Engineer: The target is nitrogen regulatory protein P-II from Alphaproteobacteria, and the binder is a nanobody.

Target sequence: MSISATQRVRIEILVDAPLVRLVVATAKEAGVTGYTLVRALGGEGAGGAWREDRVTGAADTKMIFLSVTTTEVADQLVEAFTPLLDSHRLIVWRSMVEVIRSEKF

Starting nanobody: QVQLQESGGGLVQAGGSLRLSCKASGITVSTYFVTWYRQAPGKERELVALIDPDDIRYTVDSVKGRFTISRDNVQNTVYLEMNNLKPEDTAVYYCNALNYKTAKQYWGQGTQVTVSS

Folding the sequences together gives this model.
Amino acid sequence: MSISATQRVRIEILVDAPLVRLVVATAKEAGVTGYTLVRALGGEGAGGAWREDRVTGAADTKMIFLSVTTTEVADQLVEAFTPLLDSHRLIVWRSMVEVIRSEKF
Amino acid sequence: QVQLQESGGGLVQAGGSLRLSCKASGITVSTYFVTWYRQAPGKERELVALIDPDDIRYTVDSVKGRFTISRDNVQNTVYLEMNNLKPEDTAVYYCNALNYKTAKQYWGQGTQVTVSS
């Protein structure tokens, strides 16, 4: 059995939960057709610790926007989010990945 | 020229109320994601409330039930009604408008809110 693999770009954006709708809307305008939202349970950065718990509620948690897409769309995503990194405290990273059944991406 | 102008800040006693305004010119504010942020001295800027183009509104848990965001499309203005104010609410409050289609964003100059005990 032969399985084809194709290179794609995996984009992830860590964002405060109240801003996730803004990230989704911006990504769709950049050409994203599929994405997954992942809830972050907690973490720590330069600004201190944060975590999802009963005291802080869902509004104070962070989300990860995850999309596996073409290089062209990923470049458009990075361009769209670059001016927002500081103002909206986004953390954006990307990696090259191989996908199985590339026709779905 | 696009401008966002905050107003309505000031000194108020604990338990009091203020209404902040973010008046826009040069843009139609209803097509933007509008966010109120605040920053106290020595602290990071934090999100307070958001209203999106579909009129979906959101406030963080620390101010839920006390603060209300709203928009008046005729006056091209976004408001933050702040009730039952606490000393912890003391900060400079900023509005931000983001056009998600162009990634252009605009900031106001900020308005000081000081809550005395």

Where is the site?

Analyst: It covers the target's helical surface around R21, L22, A25, P83 and L84, with neighbouring loops carrying P18, L19, S87 and H88. Numbering is sequential along each chain, with no antibody scheme. Every structure and binding effect here is computed, not measured.

Engineer: Each candidate changes the template, the best nanobody so far. Categorise I to Y at position 56 in CDR2, with L to T at position 98 in CDR3.

Analyst: Predicted to enhance affinity, so this becomes the template. Y56 lies against the target's R21, as isoleucine does. T98 keeps leucine's contacts with target L22 and L84 and adds a hydrogen bond to H88. Threonine's methyl and hydroxyl plausibly suit this partly greasy, partly polar spot, though neither change is isolated.

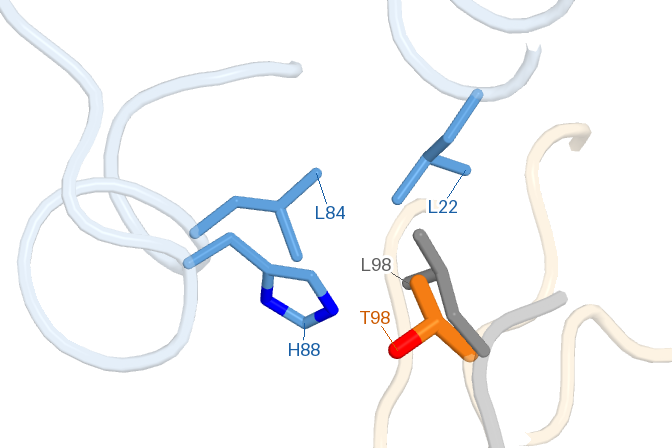
L to T at position 98, with the old side chain gray, the new one orange, and target L22, L84 and H88 blue. The close-ups each come from a single predicted structure, whose polar contacts are dashed; a bond that most other predictions lack is treated as absent in the text.

Engineer: Does Y to D at position 100 in CDR3 improve binding, or is it a liability?

Analyst: It's a predicted liability. Tyrosine covers target A25 and T26, while aspartate reaches only A25, which the binder's F33 stops touching. A short, negative side chain probably covers this helix poorly and may be repelled by the target's nearby E29.

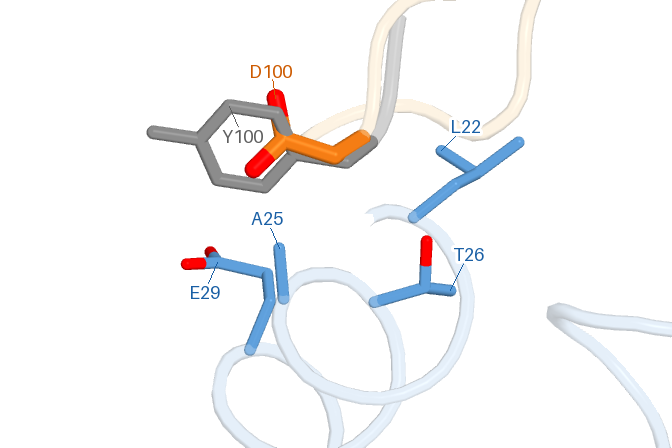
Y to D at position 100, beside target L22, A25, T26 and E29.

Engineer: Does F to Y at position 33 in CDR1, with Y to M at position 100, gain or lose affinity?

Analyst: It loses affinity in the prediction. F33 rests on target R21, L22 and A25. Y33 keeps L22 but shifts to L19 and hydrogen-bonds to the backbone of P18. M100 touches target L22 and A25 and bonds through its backbone to T26. The new bonds may not repay moving the ring off R21 and A25, but either change could be responsible.

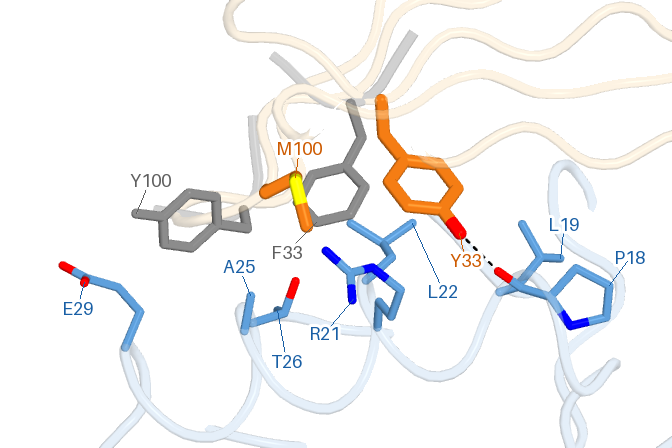
F to Y at position 33 and Y to M at position 100, with target residues including P18, R21, L22, A25 and T26.

Engineer: Categorise Y to I at position 58 in CDR2, with Y to I at position 100.

Analyst: Affinity-neutral as modelled, so the template stays. I58 preserves the contact with target P18, and I100 keeps A25 and T26 while reaching E29. The binder's L47 gains target L19, but T98 loses L22 and L84. Neither position seems to require a ring.

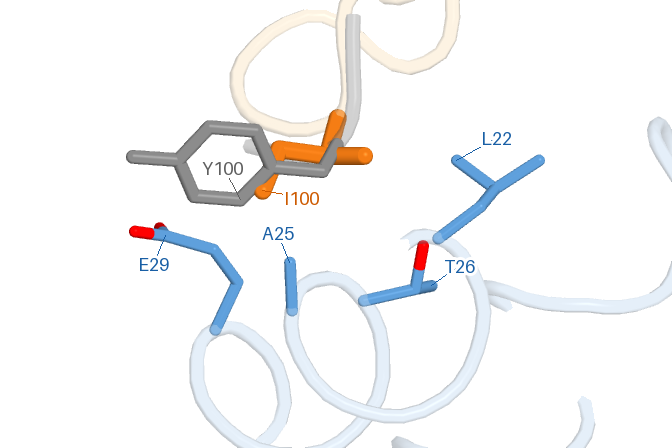
Y to I at position 100, near target A25, T26 and E29.

Engineer: Does Y to A at position 56 help or hurt binding?

Analyst: Neither; it's predicted to be neutral. Alanine gives up tyrosine's contact with target R21, while the binder's E44 and N96 gain hydrogen bonds to the target's G47 backbone and H88, respectively. The ring appears dispensable, which suggests T98 matters more in the first candidate.

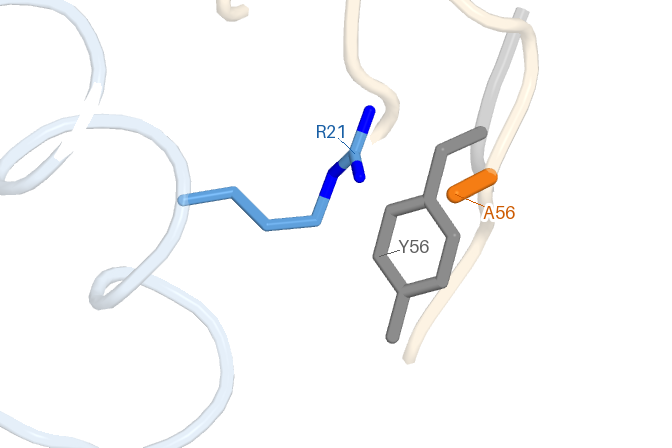
Y to A at position 56, next to target R21.

Engineer: Is affinity gained or lost with A to G at position 103 and Q to F at position 105, both in CDR3?

Analyst: Neither gain nor loss is expected. Glycine drops alanine's contact with target A80 and only grazes P83 and L84. F105 exchanges glutamine's hydrogen bonds to the target's P83 backbone and S87 for contact with P83, L84, S87 and H88. The added coverage may offset those losses and a lost salt bridge between binder E44 and target R89.

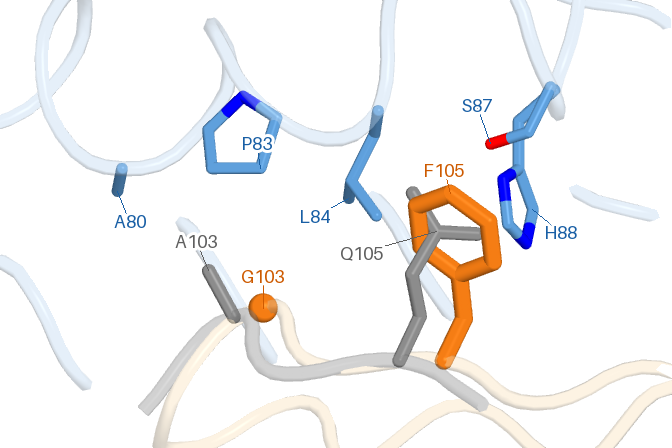
A to G at position 103 and Q to F at position 105, with target A80, P83, L84, S87 and H88.

Engineer: Categorise D to W at position 52 in CDR2, with K to Y at position 101 in CDR3.

Analyst: Computed as affinity-neutral. Aspartate's salt bridge to target R21 gives way to tryptophan lying across R21, L22 and A25. The binder's F33 loses R21 and A25, and Y56 loses R21, so the large ring seems to take over existing contacts. Y101 touches target E29, as lysine does.

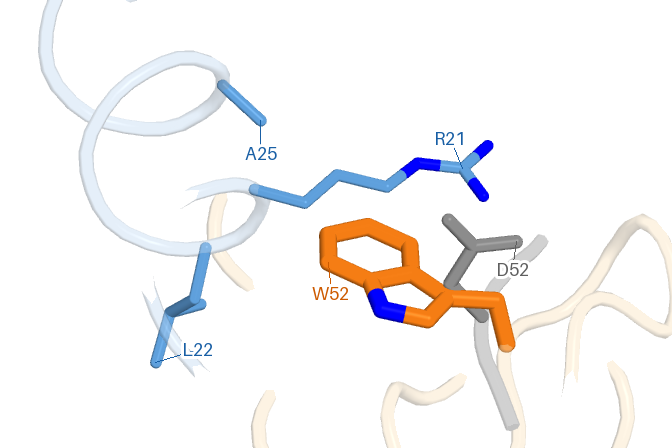
D to W at position 52, against target R21, L22 and A25.

Engineer: Is Q to N at position 105 an improvement or a liability?

Analyst: It improves predicted binding and becomes the template. Asparagine keeps the hydrogen bond to the target's P83 backbone, gives up the one to S87, and settles against L84. The binder's N96 also bonds to target H88. The shorter amide probably lets this part of CDR3 fit more closely.

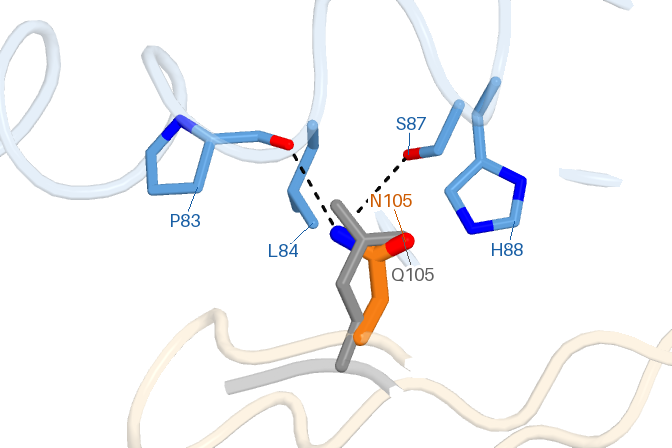
Q to N at position 105, with target P83, L84, S87 and H88.

Engineer: Does Y to H at position 100, with N to E at position 105, gain or lose affinity?

Analyst: Neither, according to the prediction. Histidine retains target A25 and T26. Glutamate keeps target L84 but, lacking a donor for the P83 backbone, bonds to S87 instead. The binder's W107 also bonds to S87 and its Y58 reaches target A59, perhaps compensating.

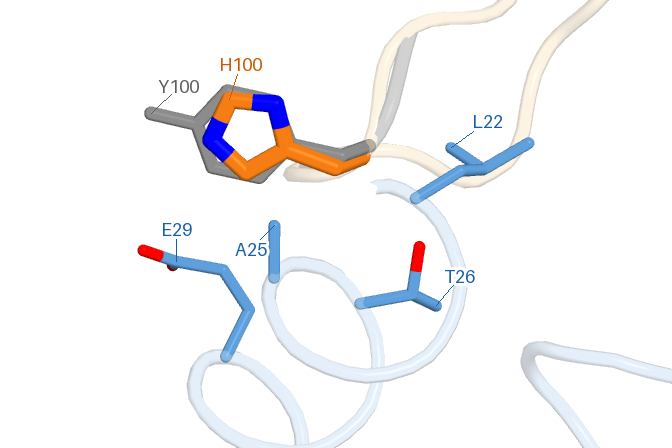
Y to H at position 100, facing target A25, T26 and E29.

Engineer: Categorise D to T at position 52 with D to Y at position 54, both in CDR2.

Analyst: Strongly affinity-reducing in the prediction, with no reliable placement of the nanobody, so the new contacts are unknown. In the template, D52 forms a salt bridge with target R21 and D54 just brushes it. Stripping both negative charges may be too costly. Losing the bridge alone is an incomplete explanation, since the W52 candidate tolerates that.

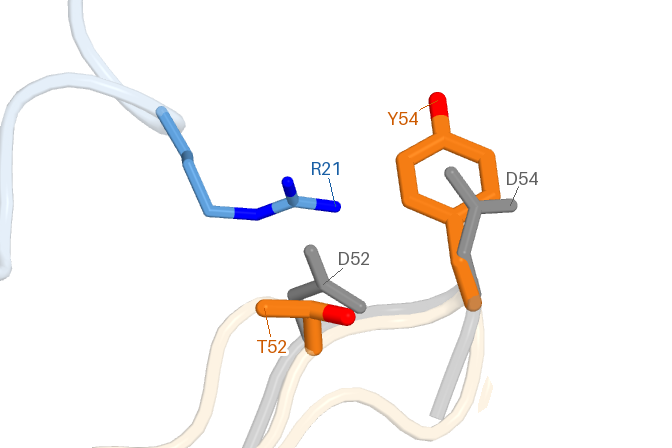
D to T at position 52 and D to Y at position 54, laid onto the template's pose near target R21.

Engineer: Do L to N at position 50 in CDR2 and T to G at position 98 improve binding or weaken it?

Analyst: They're a severe predicted liability, and the binding arrangement is uncertain. Asparagine puts a polar group where leucine meets target P18. Glycine removes the side chain that touches target L22 and L84 and bonds to H88. Either loss could undermine the interface.

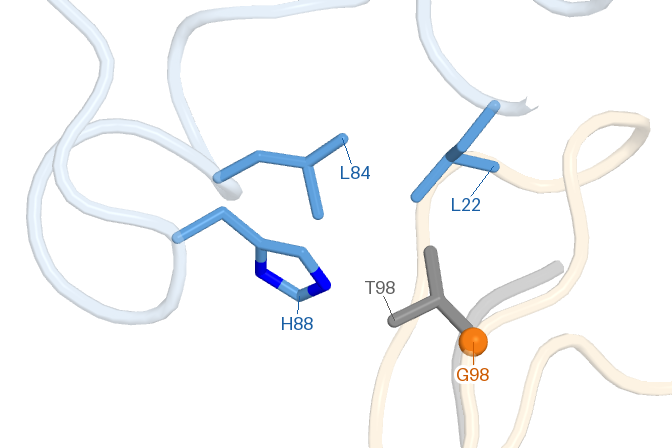
T to G at position 98, with target L22, L84 and H88.

Engineer: Does A to L at position 103 gain or lose affinity?

Analyst: It's expected to lose affinity. Leucine touches only target A80, just as alanine does. The binder's T98 gains contact with target H88, but framework Y37 loses both its hydrogen bond and its contact there. The branched bulk may disturb the neighbouring fit.

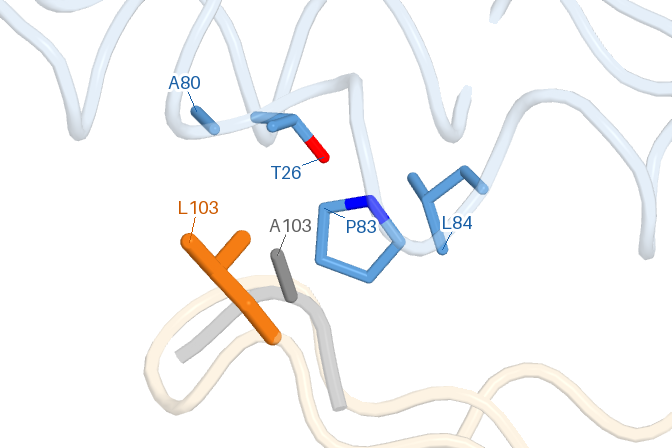
A to L at position 103, near target T26, A80, P83 and L84.

Engineer: Categorise A to Q at position 103.

Analyst: Predicted affinity-neutral. Glutamine keeps target A80 and extends to T26, without evident benefit. Length alone therefore seems an unlikely reason for leucine's result; a flexible, polar side chain may be easier to accommodate.

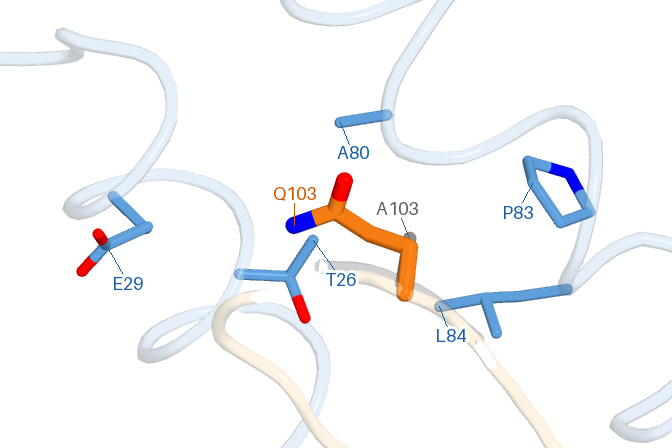
A to Q at position 103, with target residues including T26 and A80.

Engineer: Does L to V at position 50, with A to S at position 103, help or hurt?

Analyst: It improves modelled binding, and both changes enter the template. Valine keeps target P18 and adds L19. Serine keeps target A80, bonds to its backbone and reaches P83. Elsewhere, binder D54 forms a salt bridge with target R21, Y37 bonds to the S87 backbone and L47 meets L19, though Y100 loses T26. Compact side chains may allow closer seating, but the credit can't be divided.

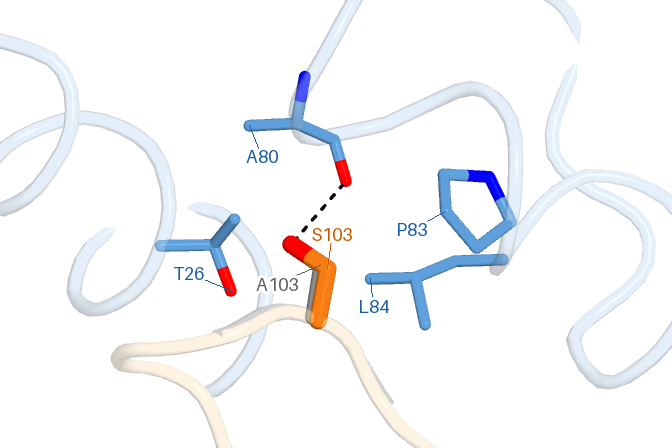
A to S at position 103, beside target A80, P83 and L84.

Engineer: Is affinity gained or lost with F to V at position 33 and K to P at position 101?

Analyst: Lost, by prediction. Of phenylalanine's target partners, valine keeps L22 but not R21 or A25. Proline still touches target E29, without lysine's complementary charge, and could constrain the loop. Binder Y100 gains target T26 and E29, while V50 loses P18. Reduced helix coverage at position 33 is plausible as a cause, but it isn't isolated.

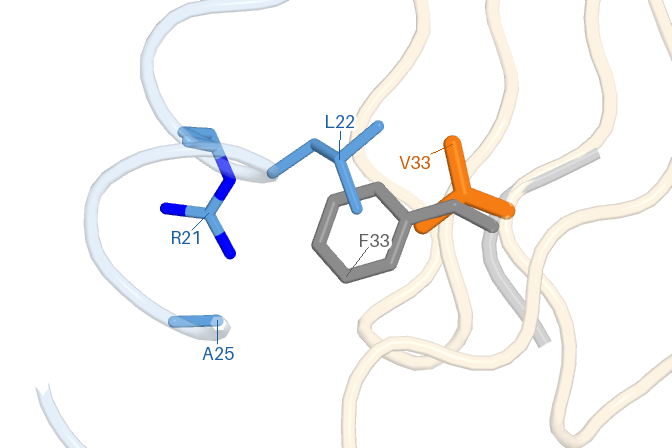
F to V at position 33, facing target R21, L22 and A25.

Engineer: Categorise Y to F at position 100 with N to R at position 105.

Analyst: Computed to reduce affinity. F100 keeps target A25. Arginine retains the bond to the target's P83 backbone but rests against P83 instead of L84. Binder Y37 loses target H88, and S103 loses its close fit against A80. The long arginine may unsettle its neighbours, although the missing tyrosine hydroxyl could also matter.

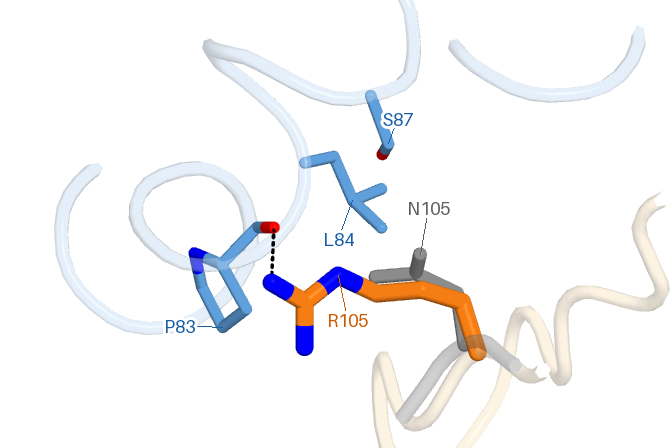
N to R at position 105, with target P83, L84 and S87.

Engineer: Do K to N at position 101 and N to F at position 105 improve binding, or are they a liability?

Analyst: A predicted liability. N101 still touches target E29 but has no charge. F105 spreads over target L84, S87 and H88 without the P83 backbone bond, and binder Y37 loses S87 and H88. The ring may compete with Y37, but F105 is tolerated alongside G103 in an earlier template, so context or position 101 may matter.

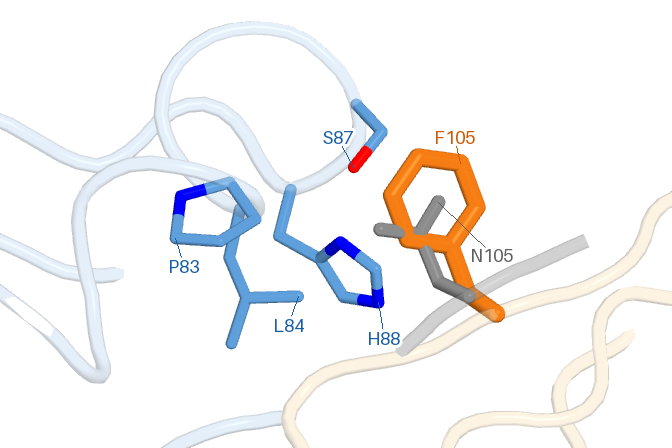
N to F at position 105, against target P83, L84, S87 and H88.

Engineer: Which design is best overall?

Analyst: The template carrying V50, Y56, T98, S103 and N105. Its predicted binding is far better than the starting nanobody's, and its interface is confidently modelled.

Final sequence: QVQLQESGGGLVQAGGSLRLSCKASGITVSTYFVTWYRQAPGKERELVAVIDPDDYRYTVDSVKGRFTISRDNVQNTVYLEMNNLKPEDTAVYYCNATNYKTSKNYWGQGTQVTVSS

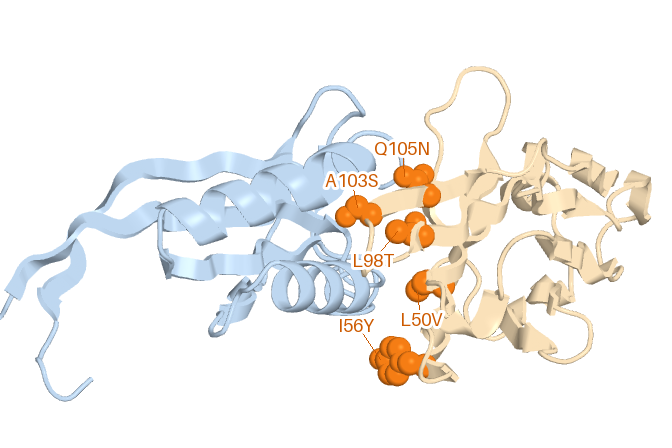
The final complex, with the target pale blue, the binder pale orange, and side chains that differ from the start as orange spheres.

Engineer: What does this target want from a binder?

Analyst: The predictions favor compact hydrogen-bonding side chains in CDR3: T98 between target L22, L84 and H88, S103 at the A80 backbone, and N105 at the P83 backbone. Only N105 is shown to help on its own. They also favor binder F33 across target R21, L22 and A25, a modest hydrophobic residue at position 50 against P18 and L19, and acidic residues at positions 52 and 54 facing R21.

The framework contributes too, with binder R45 bonding to the target's D86 and S87 backbone and Y37 holding H88. Candidates that lose Y37's hold all have weaker predicted binding. Binder positions 56 and 58 look more forgiving.

The predictions argue against aspartate at position 100 and leucine at position 103. On evidence from paired changes, they also discourage replacing F33, removing both acids near target R21, combining a polar position 50 with glycine at 98, and putting bulky residues at position 105 in the final design.